The site on this target, a Cro/C1-type HTH DNA-binding domain-containing protein from Filimonas, poses a problem of mixed chemistry. Valine and phenylalanine side chains lie among hydroxyls, histidines and an aspartate, beside a stretch rich in arginine and glycine. A binder has to cover the nonpolar surface while offering partners to the polar groups it takes away from water.

Target sequence: MSAGKAKADRGGRNRQKLSYLKAEFEAERITSWNQVFAFYAVSTIAVDLGIHFHTFQKKVKNNRLFTLDELIRFAENINVDHRIIISFATDQVGVKRKEL

Starting binder: NTLPKPASASEEDFQNFASLFDRYEETGNPKYLDGMESAIQYWAEEGKTEMARDYRAVLDELRAQQ

Folding the sequences together gives this model.
Amino acid sequence: MSAGKAKADRGGRNRQKLSYLKAEFEAERITSWNQVFAFYAVSTIAVDLGIHFHTFQKKVKNNRLFTLDELIRFAENINVDHRIIISFATDQVGVKRKEL
Amino acid sequence: NTLPKPASASEEDFQNFASLFDRYEETGNPKYLDGMESAIQYWAEEGKTEMARDYRAVLDELRAQQ
Repeated sequence: MSAGKAKADRGGRNRQKLSYLKAEFEAERITSWNQVFAFYAVSTIAVDLGIHFHTFQKKVKNNRLFTLDELIRFAENINVDHRIIISFATDQVGVKRKEL
Repeated sequence: NTLPKPASASEEDFQNFASLFDRYEETGNPKYLDGMESAIQYWAEEGKTEMARDYRAVLDELRAQQ
């Protein structure tokens, strides 16, 4: 395997991981941020959302702190319907749709 | 091929650093190098000075190769 093929595989591996994460969200198998991080590292999500790493960690612990824009952009980054992501985030804080 | 892992680094810290490097190699976008810089600064602020120093050396080498 050449260095060029390894580089292409690395890029393909990242795209593949995000497509797996998309499929898992669409199948409703993602119930925690820790499951997300197996596919998409915390530090990389923070950079991609433009959120300071420490601040992102705080929002992971309290999803009420995420802005709507941040959740929509996260959904765009992994090509998932933003409503799935918003529902995921509200589930982390225990808010039920019937109660809204 | 792979980033060196300092003995003092947790697996989680290493994977976060390596993920940013992978994205930089995939995209060429300097924001991922800036993210690596921010992670090093965070570790230094948390008192992980040995790890911060070791990863600083790695990042300096990567930037010199740009």

All structures and binding outcomes here are computed predictions, untested by experiment.

The starting minibinder uses two helices. From helix 1, Asn16 and Ser19 hydrogen-bond to target Ser43 and Thr44, Leu20 lies against Ser43, Thr44 and Val47, and Arg23 and Glu26 make polar contacts. From helix 2, Lys31 and Tyr32 meet target Val47 and Asp48, and Tyr42 rests on Phe53 and His54. Each trial mutates the parent, meaning the best design so far.

## Trial 1: K31M

Think of K31M as a large downgrade to predicted binding. Binder Lys31 lays its hydrocarbon stem on target Val47 and forms a salt bridge with Asp48. Methionine keeps a similar stem without the charge, and the variant finds no reliable pose, suggesting that the ion pair matters.

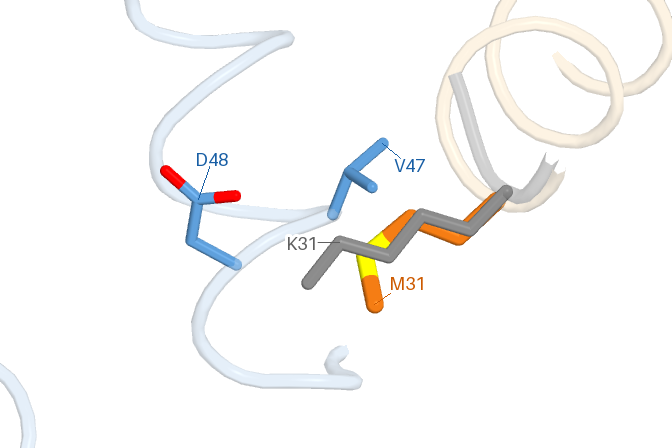
K31M on the parent's pose near target Val47 and Asp48, with the old side chain gray, the new one orange and target residues blue. Dashes in these pictures mark polar contacts in a single prediction; the description keeps to bonds found in a majority of the models.

## Trial 2: L20S/F21I/E25D

Taken together, L20S/F21I/E25D may well bind far less tightly than the parent in the model. No convincing complex emerges. On helix 1, Phe21 has no consistent target contact and Glu25 only grazes target Arg10, whereas Leu20 covers Ser43, Thr44 and Val47. Shrinking that leucine to a polar serine is the likeliest cause, though it is not isolated.

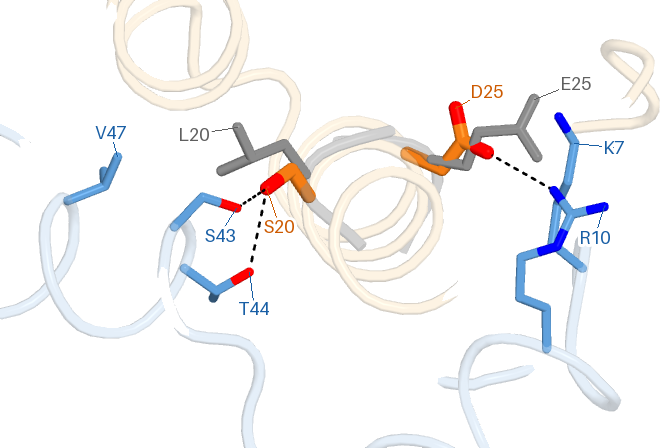
L20S and E25D with target Arg10, Ser43, Thr44 and Val47.

## Trial 3: D22E/D54E

Under D22E/D54E, predicted affinity goes up. Both mutations lengthen an acidic side chain. Position 22 on helix 1 goes from no steady contact to brushing target Arg10, while position 54 on helix 3 stays out of the interface. These contacts hardly explain the gain, and neither mutation can take sole credit. Both enter the parent.

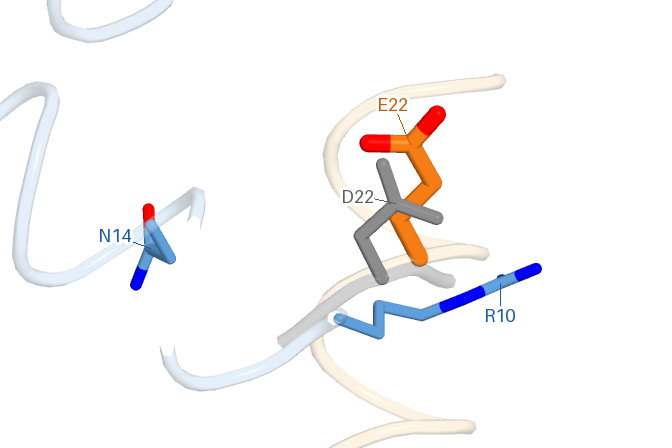
D22E with target Arg10 and Asn14.

## Trial 4: A39T

The computed affinity conferred by A39T trails the parent's by a wide margin. Ala39, on helix 2, just reaches target Phe53; with threonine, the binder cannot be placed confidently. A hydroxyl may be unwelcome beside the ring, and branching next to the backbone tends to disfavor a helix.

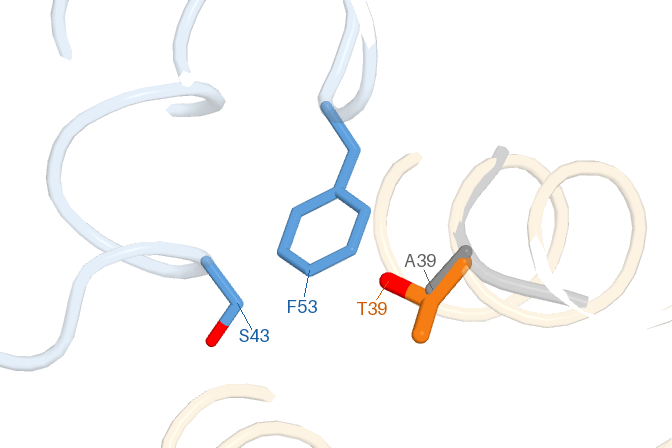
A39T on the parent's pose near target Ser43 and Phe53.

## Trial 5: N16T/E26T/A39F

With N16T/E26T/A39F, the binder is predicted to rank far below the parent. It docks differently: Thr16 meets target Gln35, and binder Phe39 meets target Gln35 and Phe39. The hydrogen bonds from Asn16 to target Ser43 disappear, as does the contact of Glu26 with Gly11. Any of these mutations could contribute to the displacement.

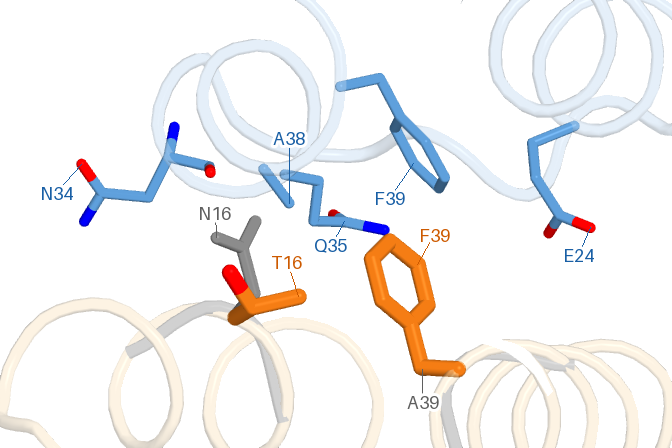
N16T and A39F near target Gln35 and Phe39, with the old binder laid onto the new pose.

## Trial 6: A39L

Think of A39L as an upgrade to predicted binding. Where alanine merely grazes target Phe53, leucine settles against both Phe53 and Ser43. It probably fills spare room with nonpolar surface and, unlike threonine, suits a helix well. Leu39 is carried forward.

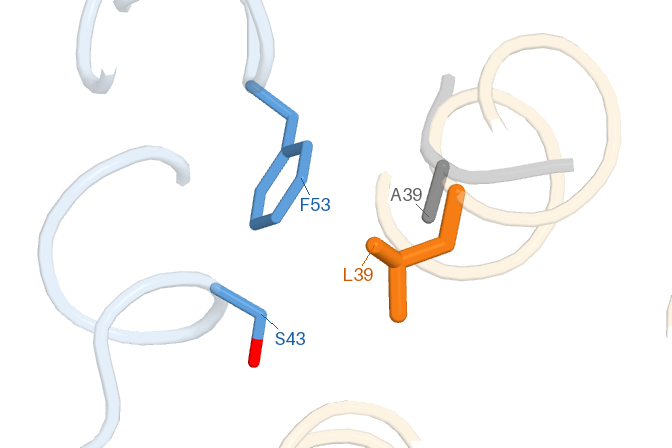
A39L with target Ser43 and Phe53.

## Trial 7: S38D

Taken alone, S38D is predicted to bind far less tightly than the parent. Ser38, on helix 2, lightly touches target His52. Aspartate can in principle accept a hydrogen bond from histidine, but this variant yields no dependable pose, so the contacts offer no explanation.

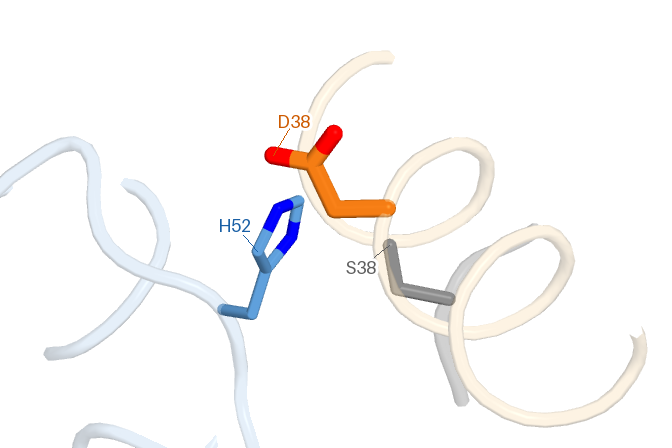
S38D beside target His52.

## Trial 8: E22W

Under E22W, modelled affinity goes down. In this parent, Glu22 forms a salt bridge with target Arg13. Tryptophan instead lies against Gly11, the pose shifts, and binder Arg23 loses a hydrogen bond to target Asn14. An acid seems better matched to this basic stretch than a bulky ring. The parent keeps Glu22.

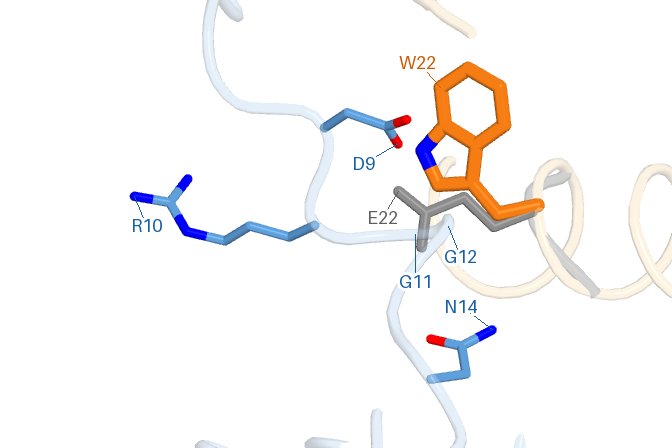
E22W near target Arg10, Gly11 and Asn14, with the old binder laid onto the new pose.

## Trial 9: G35L

The predicted affinity conferred by G35L falls far short of the parent's. Gly35, on helix 2, just touches target Val47. Leucine ends up against Gly50, Ile51 and His52 in a different pose. Having no side chain probably lets the helix approach closely here, so added bulk forces it elsewhere.

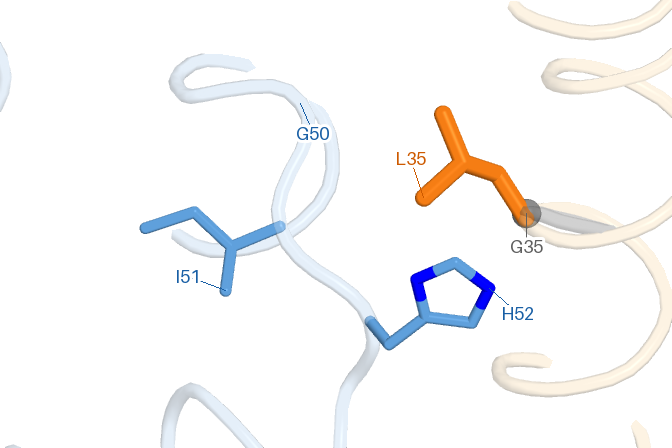
G35L near target Gly50, Ile51 and His52, with the old binder laid onto the new pose.

## Trial 10: Q15S/L20A/E25P

With Q15S/L20A/E25P, the binder likely ranks far below the parent in predicted binding. No pose is well supported. Gln15 has only a marginal contact with target Ala41, but alanine removes most of Leu20's packing surface. Proline removes the salt bridge Glu25 makes with target Arg10 in this parent, and may also distort helix 1. These effects cannot be separated.

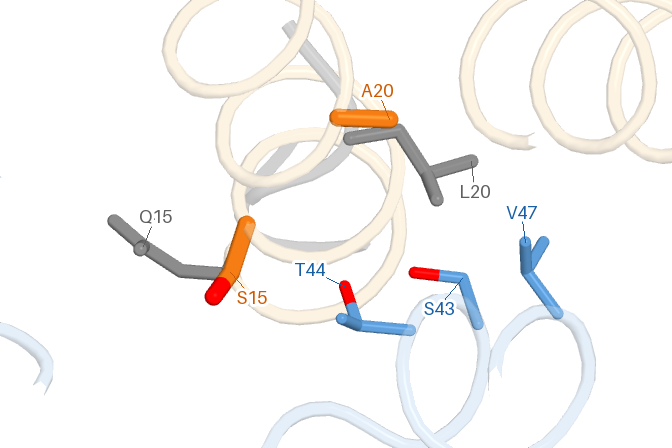
L20A and Q15S on the parent's pose, with target Ser43, Thr44 and Val47.

## Trial 11: L39D/Y42W

Think of L39D/Y42W as a major setback for computed binding. Asp39 trades leucine's packing for a hydrogen bond to target Ser43, while binder Asn16 loses hydrogen bonds to that serine and Arg23 loses its bond to Asn14. Trp42 still touches target His54 but lacks the tyrosine's Phe53 contact and its hydrogen bond to Gln57. Both mutations uncover Phe53, a plausible shared cost.

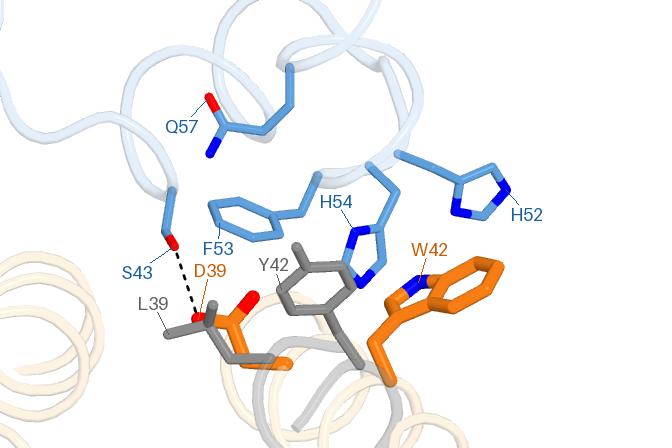
Y42W and L39D with target Ser43, Phe53, His54 and Gln57.

## Trial 12: Y32D

On its own, Y32D is expected to bind much less tightly than the parent. Tyr32 covers target Val47 and hydrogen-bonds to Asp48. Aspartate scarcely reaches the valine and probably repels the target's acid. Binder Lys31 also loses Val47, and Arg23 loses Asn14. New contacts from Asn16 to target Phe53 and from Ser38 to His52 do not compensate.

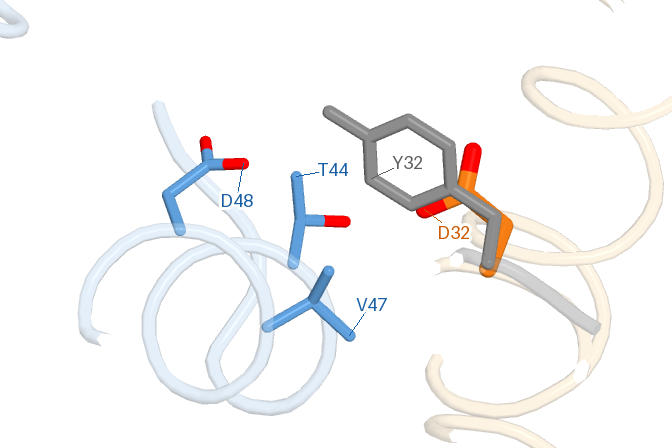
Y32D with target Thr44, Val47 and Asp48.

## Trial 13: S38T

Under S38T, predicted affinity drops sharply. Threonine keeps the hydroxyl of the serine that grazes target His52 and adds only a methyl, yet no reliable complex results. The branch may crowd the interface or strain helix 2, though the contacts cannot confirm either.

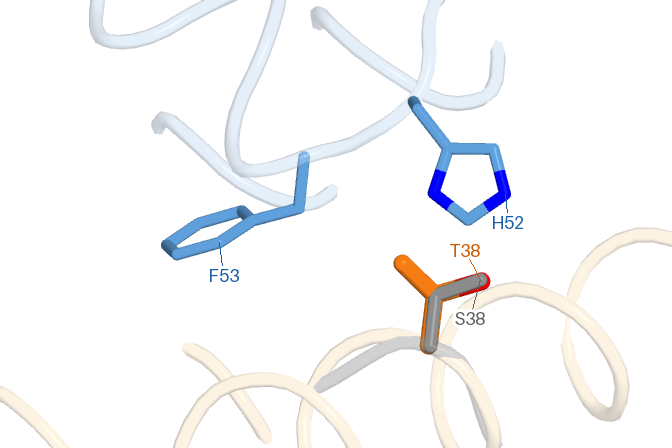
S38T on the parent's pose near target His52 and Phe53.

## Trial 14: E26T

The modelled affinity conferred by E26T lies far below the parent's. Glu26 rests against target Gly11, whereas the shorter threonine makes no lasting contact. Binder Arg23 also loses its packing and hydrogen bond with target Asn14. Reach from position 26 may help hold this end of helix 1 against the target.

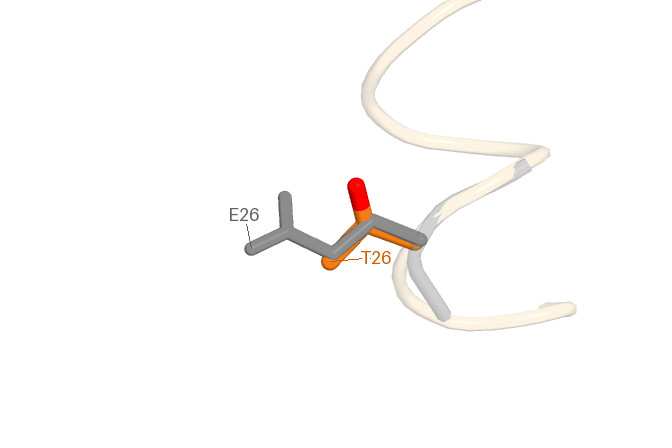
E26T, with the old binder laid onto the new pose and no target residue close enough to draw.

## Trial 15: Q15M/E25D/S38D

With Q15M/E25D/S38D, the binder is predicted to rank above the parent. Asp38 packs against target His52 and hydrogen-bonds to it and to the Phe53 backbone, while binder Asn16 gains contact with Phe53. Met15 gives up the faint Ala41 contact, and Asp25 only skims target Arg10 where glutamate formed a salt bridge.

Asp38 makes the visible new bonds, yet S38D alone fares badly on this same parent in trial 7. The gain therefore belongs to the combination, and the contacts do not show how the other mutations help. All three are carried forward.

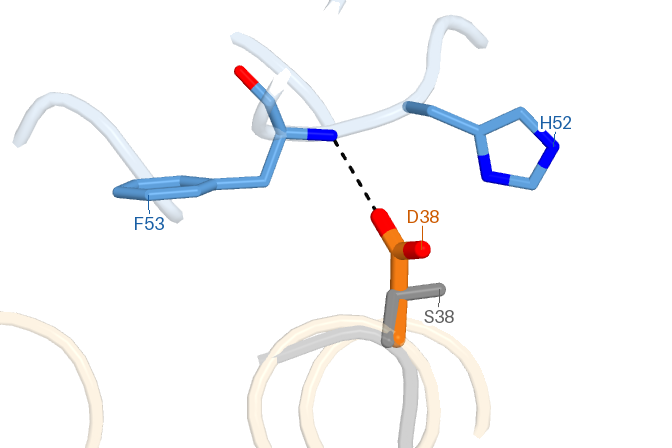
S38D with target His52 and Phe53.

## Trial 16: E26Y

Think of E26Y as roughly neutral for predicted binding. Tyrosine keeps the contact with target Gly11, extends over Lys7, Arg10 and Asn14, and hydrogen-bonds to Asn14. Binder Glu22 also gains packing against Arg10. More contact need not mean better binding; it may only offset the loss of a negative charge near basic residues. The parent keeps Glu26.

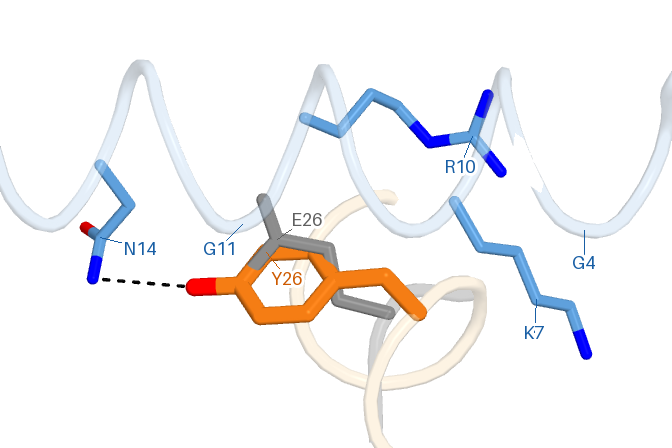
E26Y with target Lys7, Arg10, Gly11 and Asn14.

## Trial 17: E26K/D38T

As a pair, E26K/D38T may well bind far less tightly than the parent, by prediction. The variant has no trustworthy pose. Lysine replaces the glutamate beside target Gly11, bringing positive charge toward a basic stretch, and threonine removes the carboxylate engaging His52 and the Phe53 backbone. Threonine also fares poorly at position 38 in trial 13, so the lysine's share is unknown.

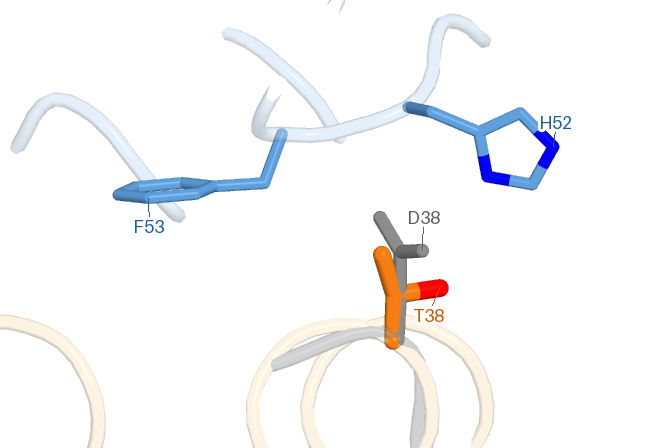
D38T on the parent's pose near target His52 and Phe53.

## What the target asks of a binder

The best design comes from trial 15 and carries Q15M/D22E/E25D/S38D/A39L/D54E. Its interface is modelled with confidence, and it is predicted to bind far better than the starting design.

Final binder: NTLPKPASASEEDFMNFASLFERYDETGNPKYLDGMEDLIQYWAEEGKTEMAREYRAVLDELRAQQ

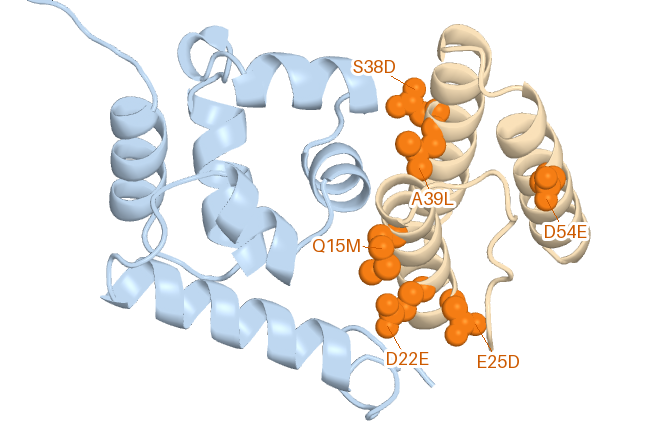
The final complex, with the target pale blue, the binder pale orange and side chains that differ from the start as orange spheres.

On helix 1, the predictions favor keeping Leu20 over target Ser43, Thr44 and Val47, flanked by hydrogen bonds from Asn16 and Ser19 and by packing from Arg23. None of these is mutated alone, so their support comes mainly from the modelled contacts. Facing the target's basic stretch, position 22 prefers glutamate to tryptophan, and position 26 appears to need reach, with glutamate and tyrosine serving about equally.

On helix 2, the predictions favor Lys31 and Tyr32, each combining nonpolar cover for target Val47 with a polar partner for Asp48. Position 35 is best left as glycine. Around target Phe53, they favor leucine at 39 and retaining Tyr42, whose hydroxyl can bond to Gln57. Aspartate at 38 engages His52 and the Phe53 backbone, but is favored only in company with Q15M/E25D.

The changes to avoid, as modelled, are removing the charge at 31, putting an acid at 32, adding bulk at 35, placing threonine at 26, 38 or 39 and, less certainly, shrinking Leu20.